# Editing an antibody against a DUF3253 protein

The target is a bacterial DUF3253 domain-containing protein: MPDDKIEIENINTPGRAGRVNRGKYLAMRDALLAVLPDRAPGLTVADAKQALLPRLPEELFPGGSTAGWWLKAVQLDLEAKGRIRRAALKPLHLYRVAD

The starting antibody Fv, with its heavy chain (HC) and light chain (LC) each numbered sequentially: VH: QVQLQQSDAELVKPGASVKISCKASGYDITEADMHWVKQKPEQGLEWIGYINPLQDFIKYNEKFKGKATLTADKSSSTAYMQLNSLTSEDSAVYFCKMQGVGYWGQGTTLTVSS VL: DIVMTQSQKFMSTSLGNRVSVTCKASQNIGDDVAWFQQKPGQSPKTLIYSASKRASGVPDRFTGSGSGTDFTLTINNVQSEDLAEYFCQQRFNFPRTFGGGTKLEIK

Predicted starting complex, target first:
Amino acid sequence: MPDDKIEIENINTPGRAGRVNRGKYLAMRDALLAVLPDRAPGLTVADAKQALLPRLPEELFPGGSTAGWWLKAVQLDLEAKGRIRRAALKPLHLYRVAD
Amino acid sequence: QVQLQQSDAELVKPGASVKISCKASGYDITEADMHWVKQKPEQGLEWIGYINPLQDFIKYNEKFKGKATLTADKSSSTAYMQLNSLTSEDSAVYFCKMQGVGYWGQGTTLTVSS
Amino acid sequence: DIVMTQSQKFMSTSLGNRVSVTCKASQNIGDDVAWFQQKPGQSPKTLIYSASKRASGVPDRFTGSGSGTDFTLTINNVQSEDLAEYFCQQRFNFPRTFGGGTKLEIK
Repeated sequence: MPDDKIEIENINTPGRAGRVNRGKYLAMRDALLAVLPDRAPGLTVADAKQALLPRLPEELFPGGSTAGWWLKAVQLDLEAKGRIRRAALKPLHLYRVAD
Repeated sequence: QVQLQQSDAELVKPGASVKISCKASGYDITEADMHWVKQKPEQGLEWIGYINPLQDFIKYNEKFKGKATLTADKSSSTAYMQLNSLTSEDSAVYFCKMQGVGYWGQGTTLTVSS
Repeated sequence: DIVMTQSQKFMSTSLGNRVSVTCKASQNIGDDVAWFQQKPGQSPKTLIYSASKRASGVPDRFTGSGSGTDFTLTINNVQSEDLAEYFCQQRFNFPRTFGGGTKLEIK
């Protein structure tokens, strides 16, 4: 079915679009955007993951399985699309772009 | 206070190229994405693409691939858009916009005339 | 491409009235819509992002609402300086696309 996948970017590999499951992408995207602050420096990736886990639909992410991979994929896509940015800190911090 | 200052209006002949600049003052362009937008009086607004100077990421609207080239000079906080192989269809006002802080440049009018 | 439709090309109103500008997306885009104001002879100005969040310095008489496919910019207590064209834009996916615009006239 053409609507079961969505194209995503990866900010580290520009010009190469991937295709991933649309439902899982959107669920992770909504969860990540819900927990990130809209001001730098934001949250570490680890803290963002911990905060978003209870927001993930169980049927799509049973027991939080695969959440790490999906968080990374969605993070890199949202960075490419300019919806989130990283702060230049160690460990890496993420925040939502205000407009 | 952030300000985006674009280069002056251009009158050029078909086939030429132009390079429009957008200088950010009061803000480091590596902390925001720079978008470019085309406006013709009766055709509304078209998104051309953007550059993320921090991560060296560039994305073009497919309609403008080959037409537009986006670059940035981090040391001068200036973004550039080069338009190639100009035709009358390229006559428009071109805006830069710094996402994250909500500022638009004043616009650069390009007139391509035989 | 995601099509953004503003069905009202022109609207006319009086000072102090409330007006609503609508925008419909061709697919579910969550809250990834922005609204811009462009006064005659000027560059656009961001009013609303993420469907309902006001940009810095925007008066609270401007409000945004909606999610999914249907979005509304509401202007309460319309002022003379609100004479402008209003555009929506989706930011959900590439290419970013604008609505066709709605011109507001004030009597």

All structures and binding outcomes here are computed predictions, not measurements.

Round 1. HC Q55L, in CDR-H2, leaves predicted affinity about the same. The glutamine rests against the target's Ile11 and Arg86, while leucine keeps only Ile11. A nonpolar side chain of similar size seems tolerable but offers no advantage, so the starting antibody remains the working design.

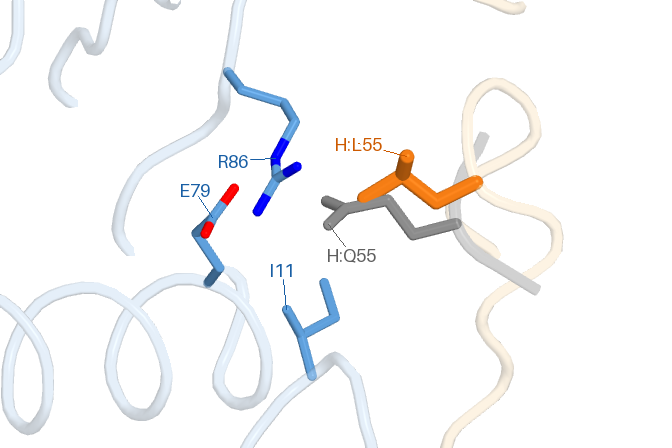
HC Q55L near target Ile11, Glu79 and Arg86, with the old side chain gray, the new one orange and target residues blue. Throughout, dashed lines are the polar contacts of just the one model drawn; the discussion ignores those that don't recur across predictions.

Round 2. With LC R96P, in CDR-L3, computed binding goes down sharply. The arginine donates a hydrogen bond to the backbone of target Lys81, and the proline variant cannot be placed on the target with confidence. Proline has no donor and restricts the loop's shape, either of which could be responsible. Arginine stays.

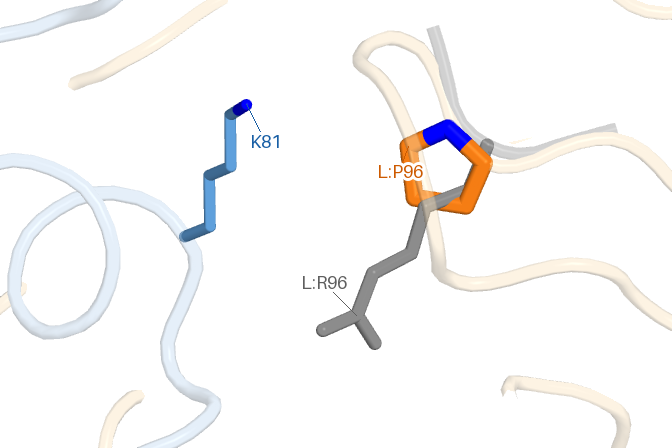
LC R96P, laid onto the earlier design's pose, beside target Lys81.

Round 3. LC S50R, in CDR-L2, makes little difference to the score. Serine only grazes target Arg83 and Arg96. Arginine reaches a salt bridge with target Asp38 but also lies against the positively charged target Arg96, so attraction and repulsion may cancel. The edit is set aside.

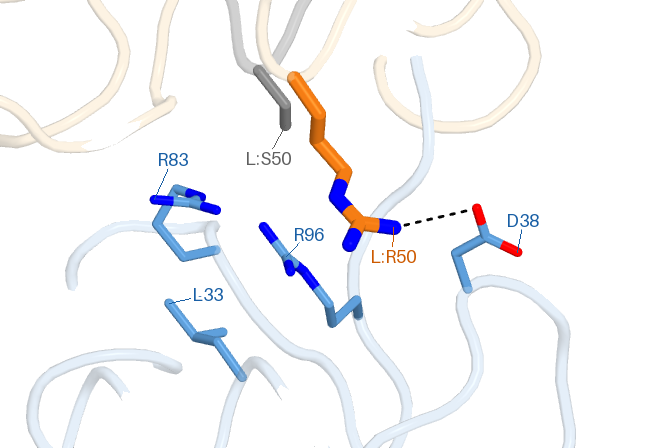
LC S50R among target Leu33, Asp38, Arg83 and Arg96.

Round 4. HC V101T and LC F92G together give a poorer predicted binder. The CDR-H3 edit swaps one marginal contact with the target's tail for another. In CDR-L3, glycine gives up the phenylalanine's packing against target Ile6, Leu26 and Arg29. That lost surface is the likelier cause, though neither edit is tested alone. Both are dropped.

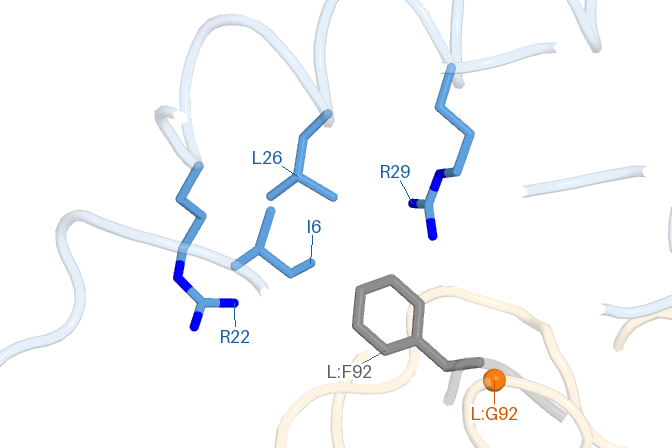
LC F92G with target Ile6, Arg22, Leu26 and Arg29.

Round 5. Predicted affinity falls with HC G100P and LC F94R. In CDR-H3, proline touches target Val97 but loses glycine's backbone hydrogen bond to Ala98. In CDR-L3, arginine trades packing on target Ala80 and Lys81 for a salt bridge with Glu9. LC Arg96 also loses its bond to target Lys81, and HC Gln55 leaves target Ile11. The blame cannot be divided, and neither edit is kept.

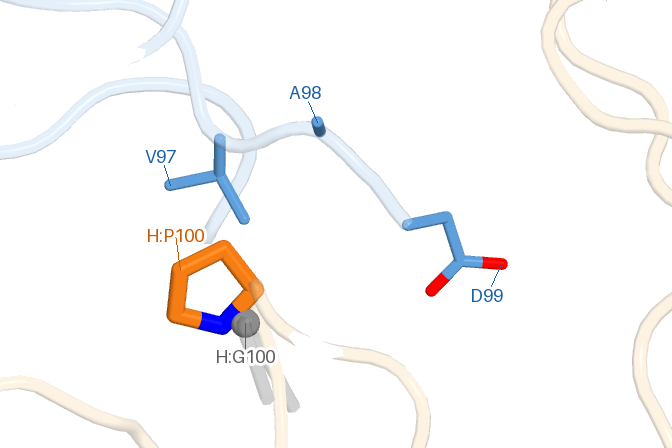
HC G100P beside target Val97, Ala98 and Asp99.

Round 6. HC D33N, in CDR-H1, is predicted to stabilize the complex. The aspartate's salt bridge with target Arg85 becomes a neutral hydrogen bond, while HC Gln99 gains a hydrogen bond to the backbone of target Gly82 and packing against Asp99. An amide is cheaper to remove from water than a carboxylate, and it may also let neighboring residues settle better. Asn33 joins the working design.

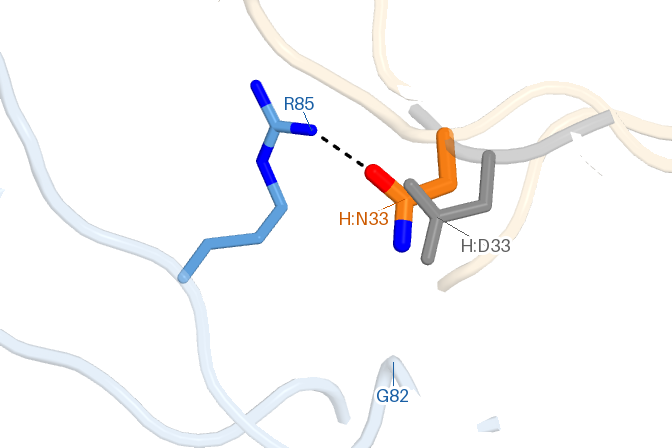
HC D33N with target Gly82 and Arg85.

Round 7. Computed binding holds steady with HC G100R. In the current working design, the glycine only skims target Val97, Ala98 and Asp99. Arginine hardly reaches Asp99 and forms no salt bridge, despite their opposite charges. Glycine is retained.

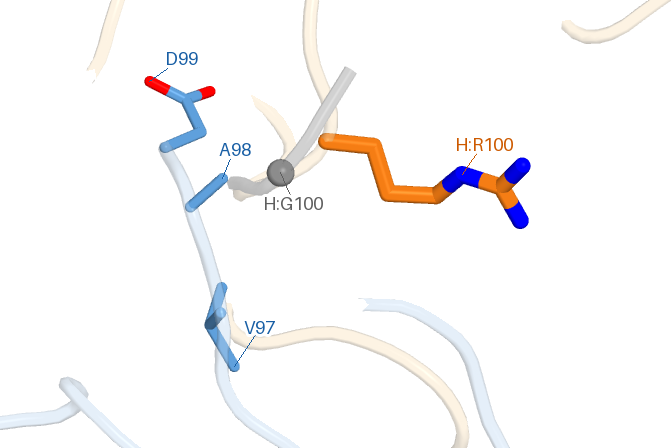
HC G100R near target Val97, Ala98 and Asp99.

Round 8. The pairing of HC E31D and LC R91Q is inferior by the score. In CDR-H1, position 31 keeps its backbone hydrogen bond to target Arg85 and adds one to Tyr95. In CDR-L3, glutamine removes a positive charge near target Arg83 and bonds to that residue through the backbone. It still packs against target Asp99 but loses arginine's hydrogen bond there. These mixed changes do not clearly explain the decline, and both edits are discarded.

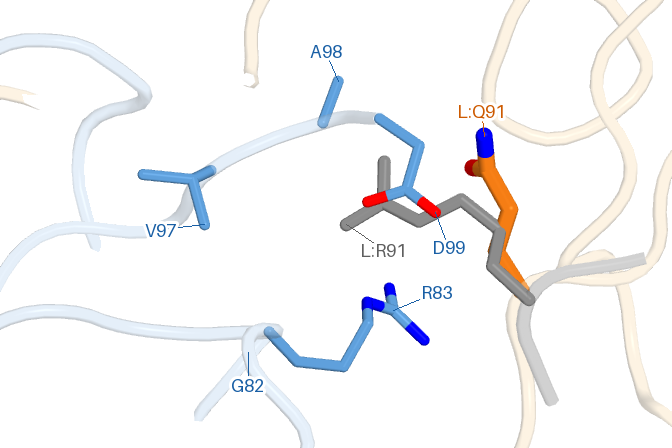
LC R91Q with target Gly82, Arg83, Val97, Ala98 and Asp99.

Round 9. LC F94Y is predicted to destabilize the complex. Phenylalanine lies against target Ala80 and Lys81, whereas tyrosine leaves Ala80 and hydrogen-bonds to the Lys81 backbone while still packing on that residue. Accommodating the hydroxyl on such a long side chain may cost more than the bond returns. The working design is unchanged.

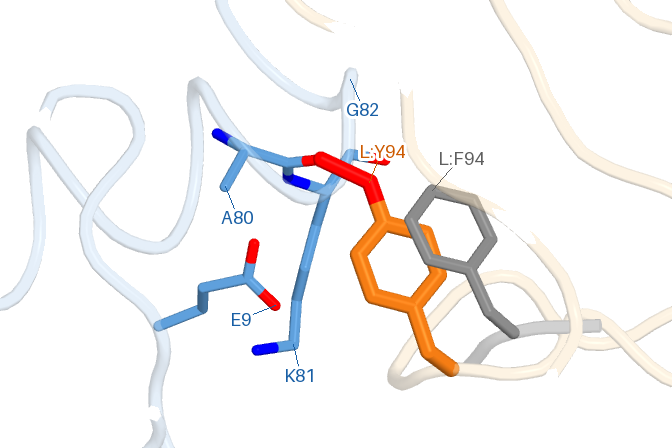
LC F94Y with target Glu9, Ala80, Lys81 and Gly82.

Round 10. Computed binding goes down with HC F57L and LC N93Q. The CDR-H2 phenylalanine spans target Ile11, Pro14 and Ala80, but leucine reaches only Ile11. In CDR-L3, either amide merely brushes target Lys81. Reduced coverage of the nonpolar patch is a plausible cause, although the pair does not isolate it. Neither edit carries forward.

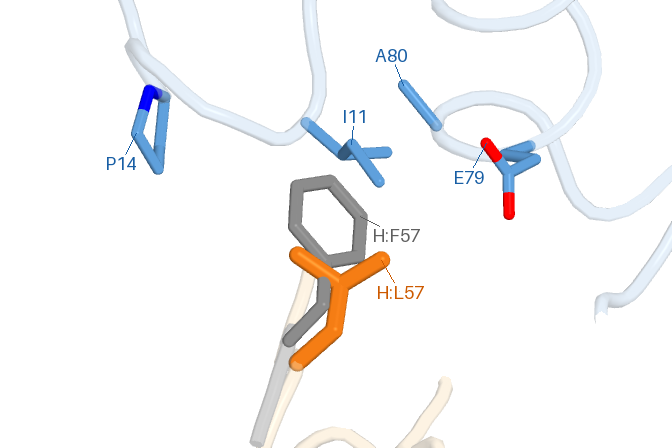
HC F57L facing target Ile11, Pro14, Glu79 and Ala80.

Round 11. HC G100I scores about level with the working design. Isoleucine makes only glancing contact with target Asp99, though neighboring HC Val101 now packs there. As with arginine, the added side chain seems to find little to hold, so glycine stays.

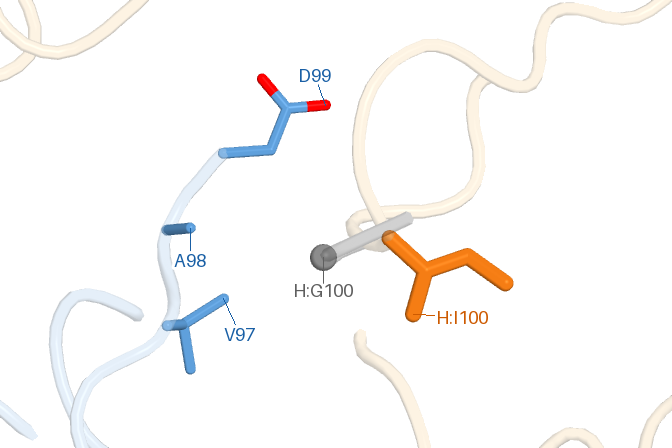
HC G100I near target Val97, Ala98 and Asp99.

Round 12. With HC F57Y, predicted affinity is essentially unchanged. Tyrosine preserves the ring's contacts with target Ile11, Pro14 and Ala80 and adds a hydrogen bond to Glu9. That bond may simply replace ones both groups would make with water. The edit is not adopted in this round.

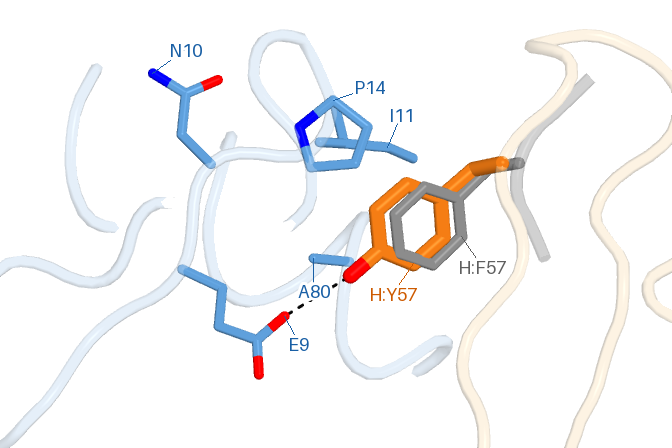
HC F57Y with target Glu9, Asn10, Ile11, Pro14 and Ala80.

Round 13. HC F57H yields a much poorer predicted binder. Phenylalanine covers target Ile11, Pro14 and Ala80, but with histidine no reliable binding arrangement emerges. Taken with the leucine and tyrosine results, this suggests that the patch needs a broad nonpolar face, which histidine's smaller, polar ring lacks. Phenylalanine remains.

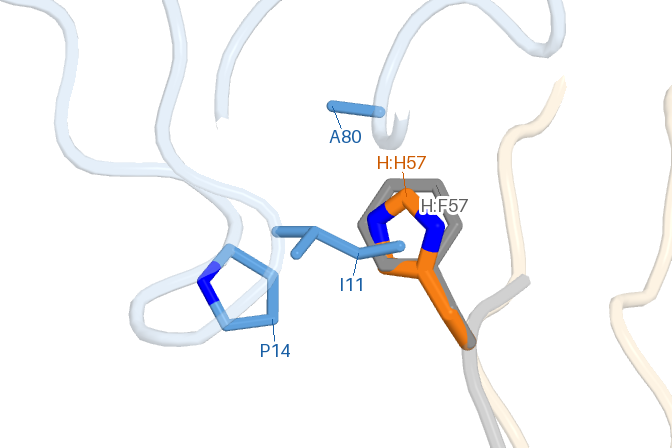
HC F57H, laid onto the earlier design's pose, with target Ile11, Pro14 and Ala80.

Round 14. Predicted affinity rises with LC R91Y. Arginine contacts target Asp99 but puts a positive charge close to target Arg83. Tyrosine removes that charge, makes a backbone hydrogen bond to Arg83, and packs against Arg83, Ala98 and Asp99. Glutamine also removed the charge and made that bond in round 8, so the ring's wider packing may be what matters. Tyr91 enters the working design.

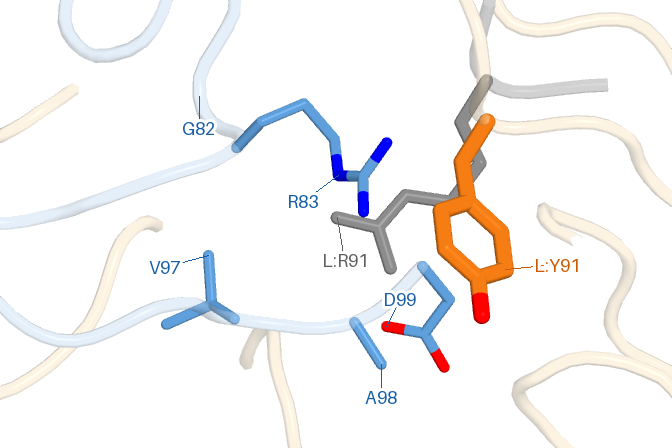
LC R91Y with target Gly82, Arg83, Val97, Ala98 and Asp99.

Round 15. HC Q55N is predicted to destabilize the complex severely. Glutamine reaches target Ile11 and Arg86, while asparagine, one carbon shorter, holds no lasting contact. HC Glu31 also loses a backbone hydrogen bond to target Tyr95. Since leucine was tolerated earlier, nonpolar contact with the target may matter more here than the amide does. Glutamine is kept.

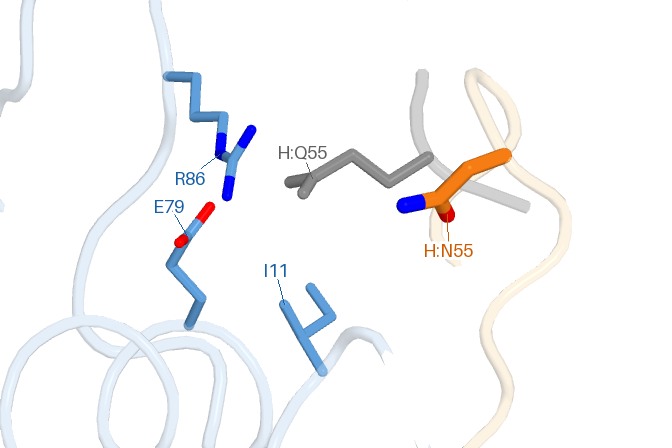
HC Q55N near target Ile11, Glu79 and Arg86.

Round 16. HC F57Y combined with LC F94T is superior by the score. Tyrosine covers target Ile11, Pro14 and Ala80 as phenylalanine did. At LC 94, the phenylalanine by now touches only target Lys81, and threonine keeps that contact with less bulk, perhaps making room for HC Tyr50, which now packs on Lys81 too. F57Y alone was neutral on an earlier working design, which hints at a role for threonine without isolating it. Both edits are adopted.

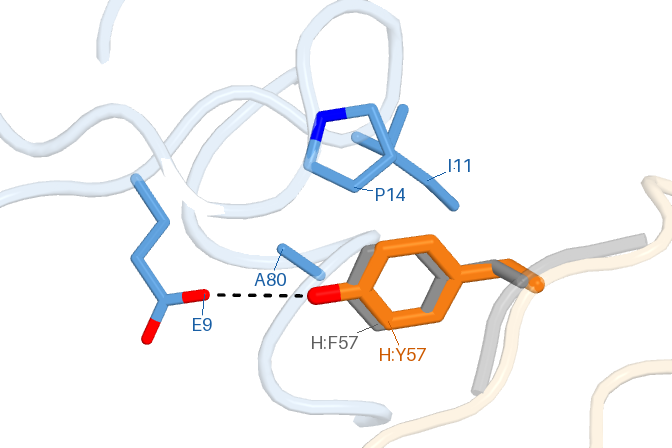
HC F57Y with target Glu9, Ile11, Pro14 and Ala80.

Round 17. HC E31D leaves computed binding about where it was. Glutamate now only grazes target Arg85 and Tyr95, and with aspartate there are backbone hydrogen bonds to both. These bring no evident benefit, so glutamate stays. The result hints that LC R91Q caused the decline in round 8, although the surrounding design has since changed.

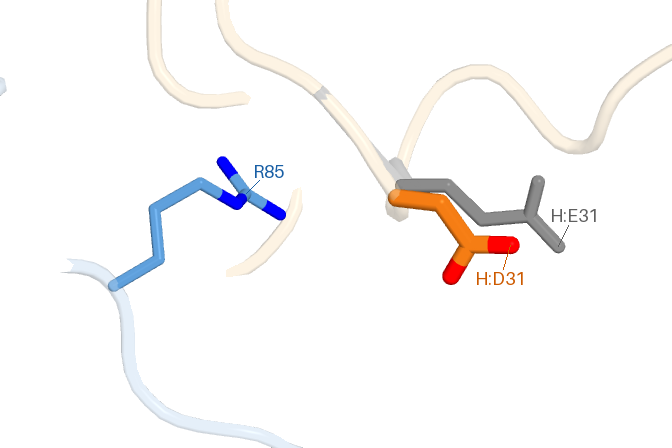
HC E31D beside target Arg85.

The best design comes from round 16 and carries HC D33N, HC F57Y, LC R91Y and LC F94T. It is a far better predicted binder than the starting antibody, with a confidently modeled interface.

Its sequence is: VH: QVQLQQSDAELVKPGASVKISCKASGYDITEANMHWVKQKPEQGLEWIGYINPLQDYIKYNEKFKGKATLTADKSSSTAYMQLNSLTSEDSAVYFCKMQGVGYWGQGTTLTVSS VL: DIVMTQSQKFMSTSLGNRVSVTCKASQNIGDDVAWFQQKPGQSPKTLIYSASKRASGVPDRFTGSGSGTDFTLTINNVQSEDLAEYFCQQYFNTPRTFGGGTKLEIK

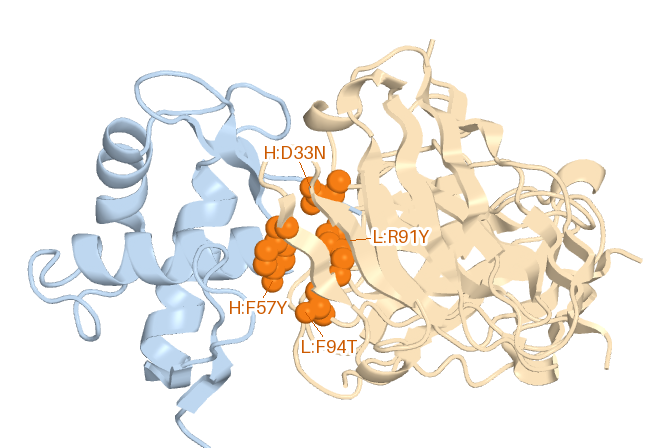
The final complex, with the target pale blue, the binder pale orange and side chains that differ from the start shown as orange spheres.

For this target, the predictions favor broad aromatic side chains at two sites: phenylalanine or tyrosine at HC 57, over target Ile11, Pro14 and Ala80, and tyrosine at LC 91, against target Arg83, Ala98 and Asp99. They also appear to favor keeping LC Phe92 on target Leu26 and Arg29. HC 55 does best with a side chain that reaches the target, as glutamine and leucine do, and compact threonine suits LC 94 when paired with HC Tyr57.

Among polar contacts, the models prefer neutral asparagine to aspartate at HC 33, facing target Arg85. They favor keeping LC Arg96, which in the final complex bonds to the backbone of target Lys81 and Gly82 and pairs with Asp99. Salt bridges from LC Asp32 to target Arg29 and Arg83, and from HC Lys59 to target Glu9, persist but are never tested by an edit.

The predictions argue against proline at LC 96, histidine at HC 57, asparagine at HC 55 and tyrosine at LC 94. They give no reason to enlarge HC Gly100 or LC Ser50, and a new salt bridge or hydrogen bond does not by itself promise higher predicted affinity.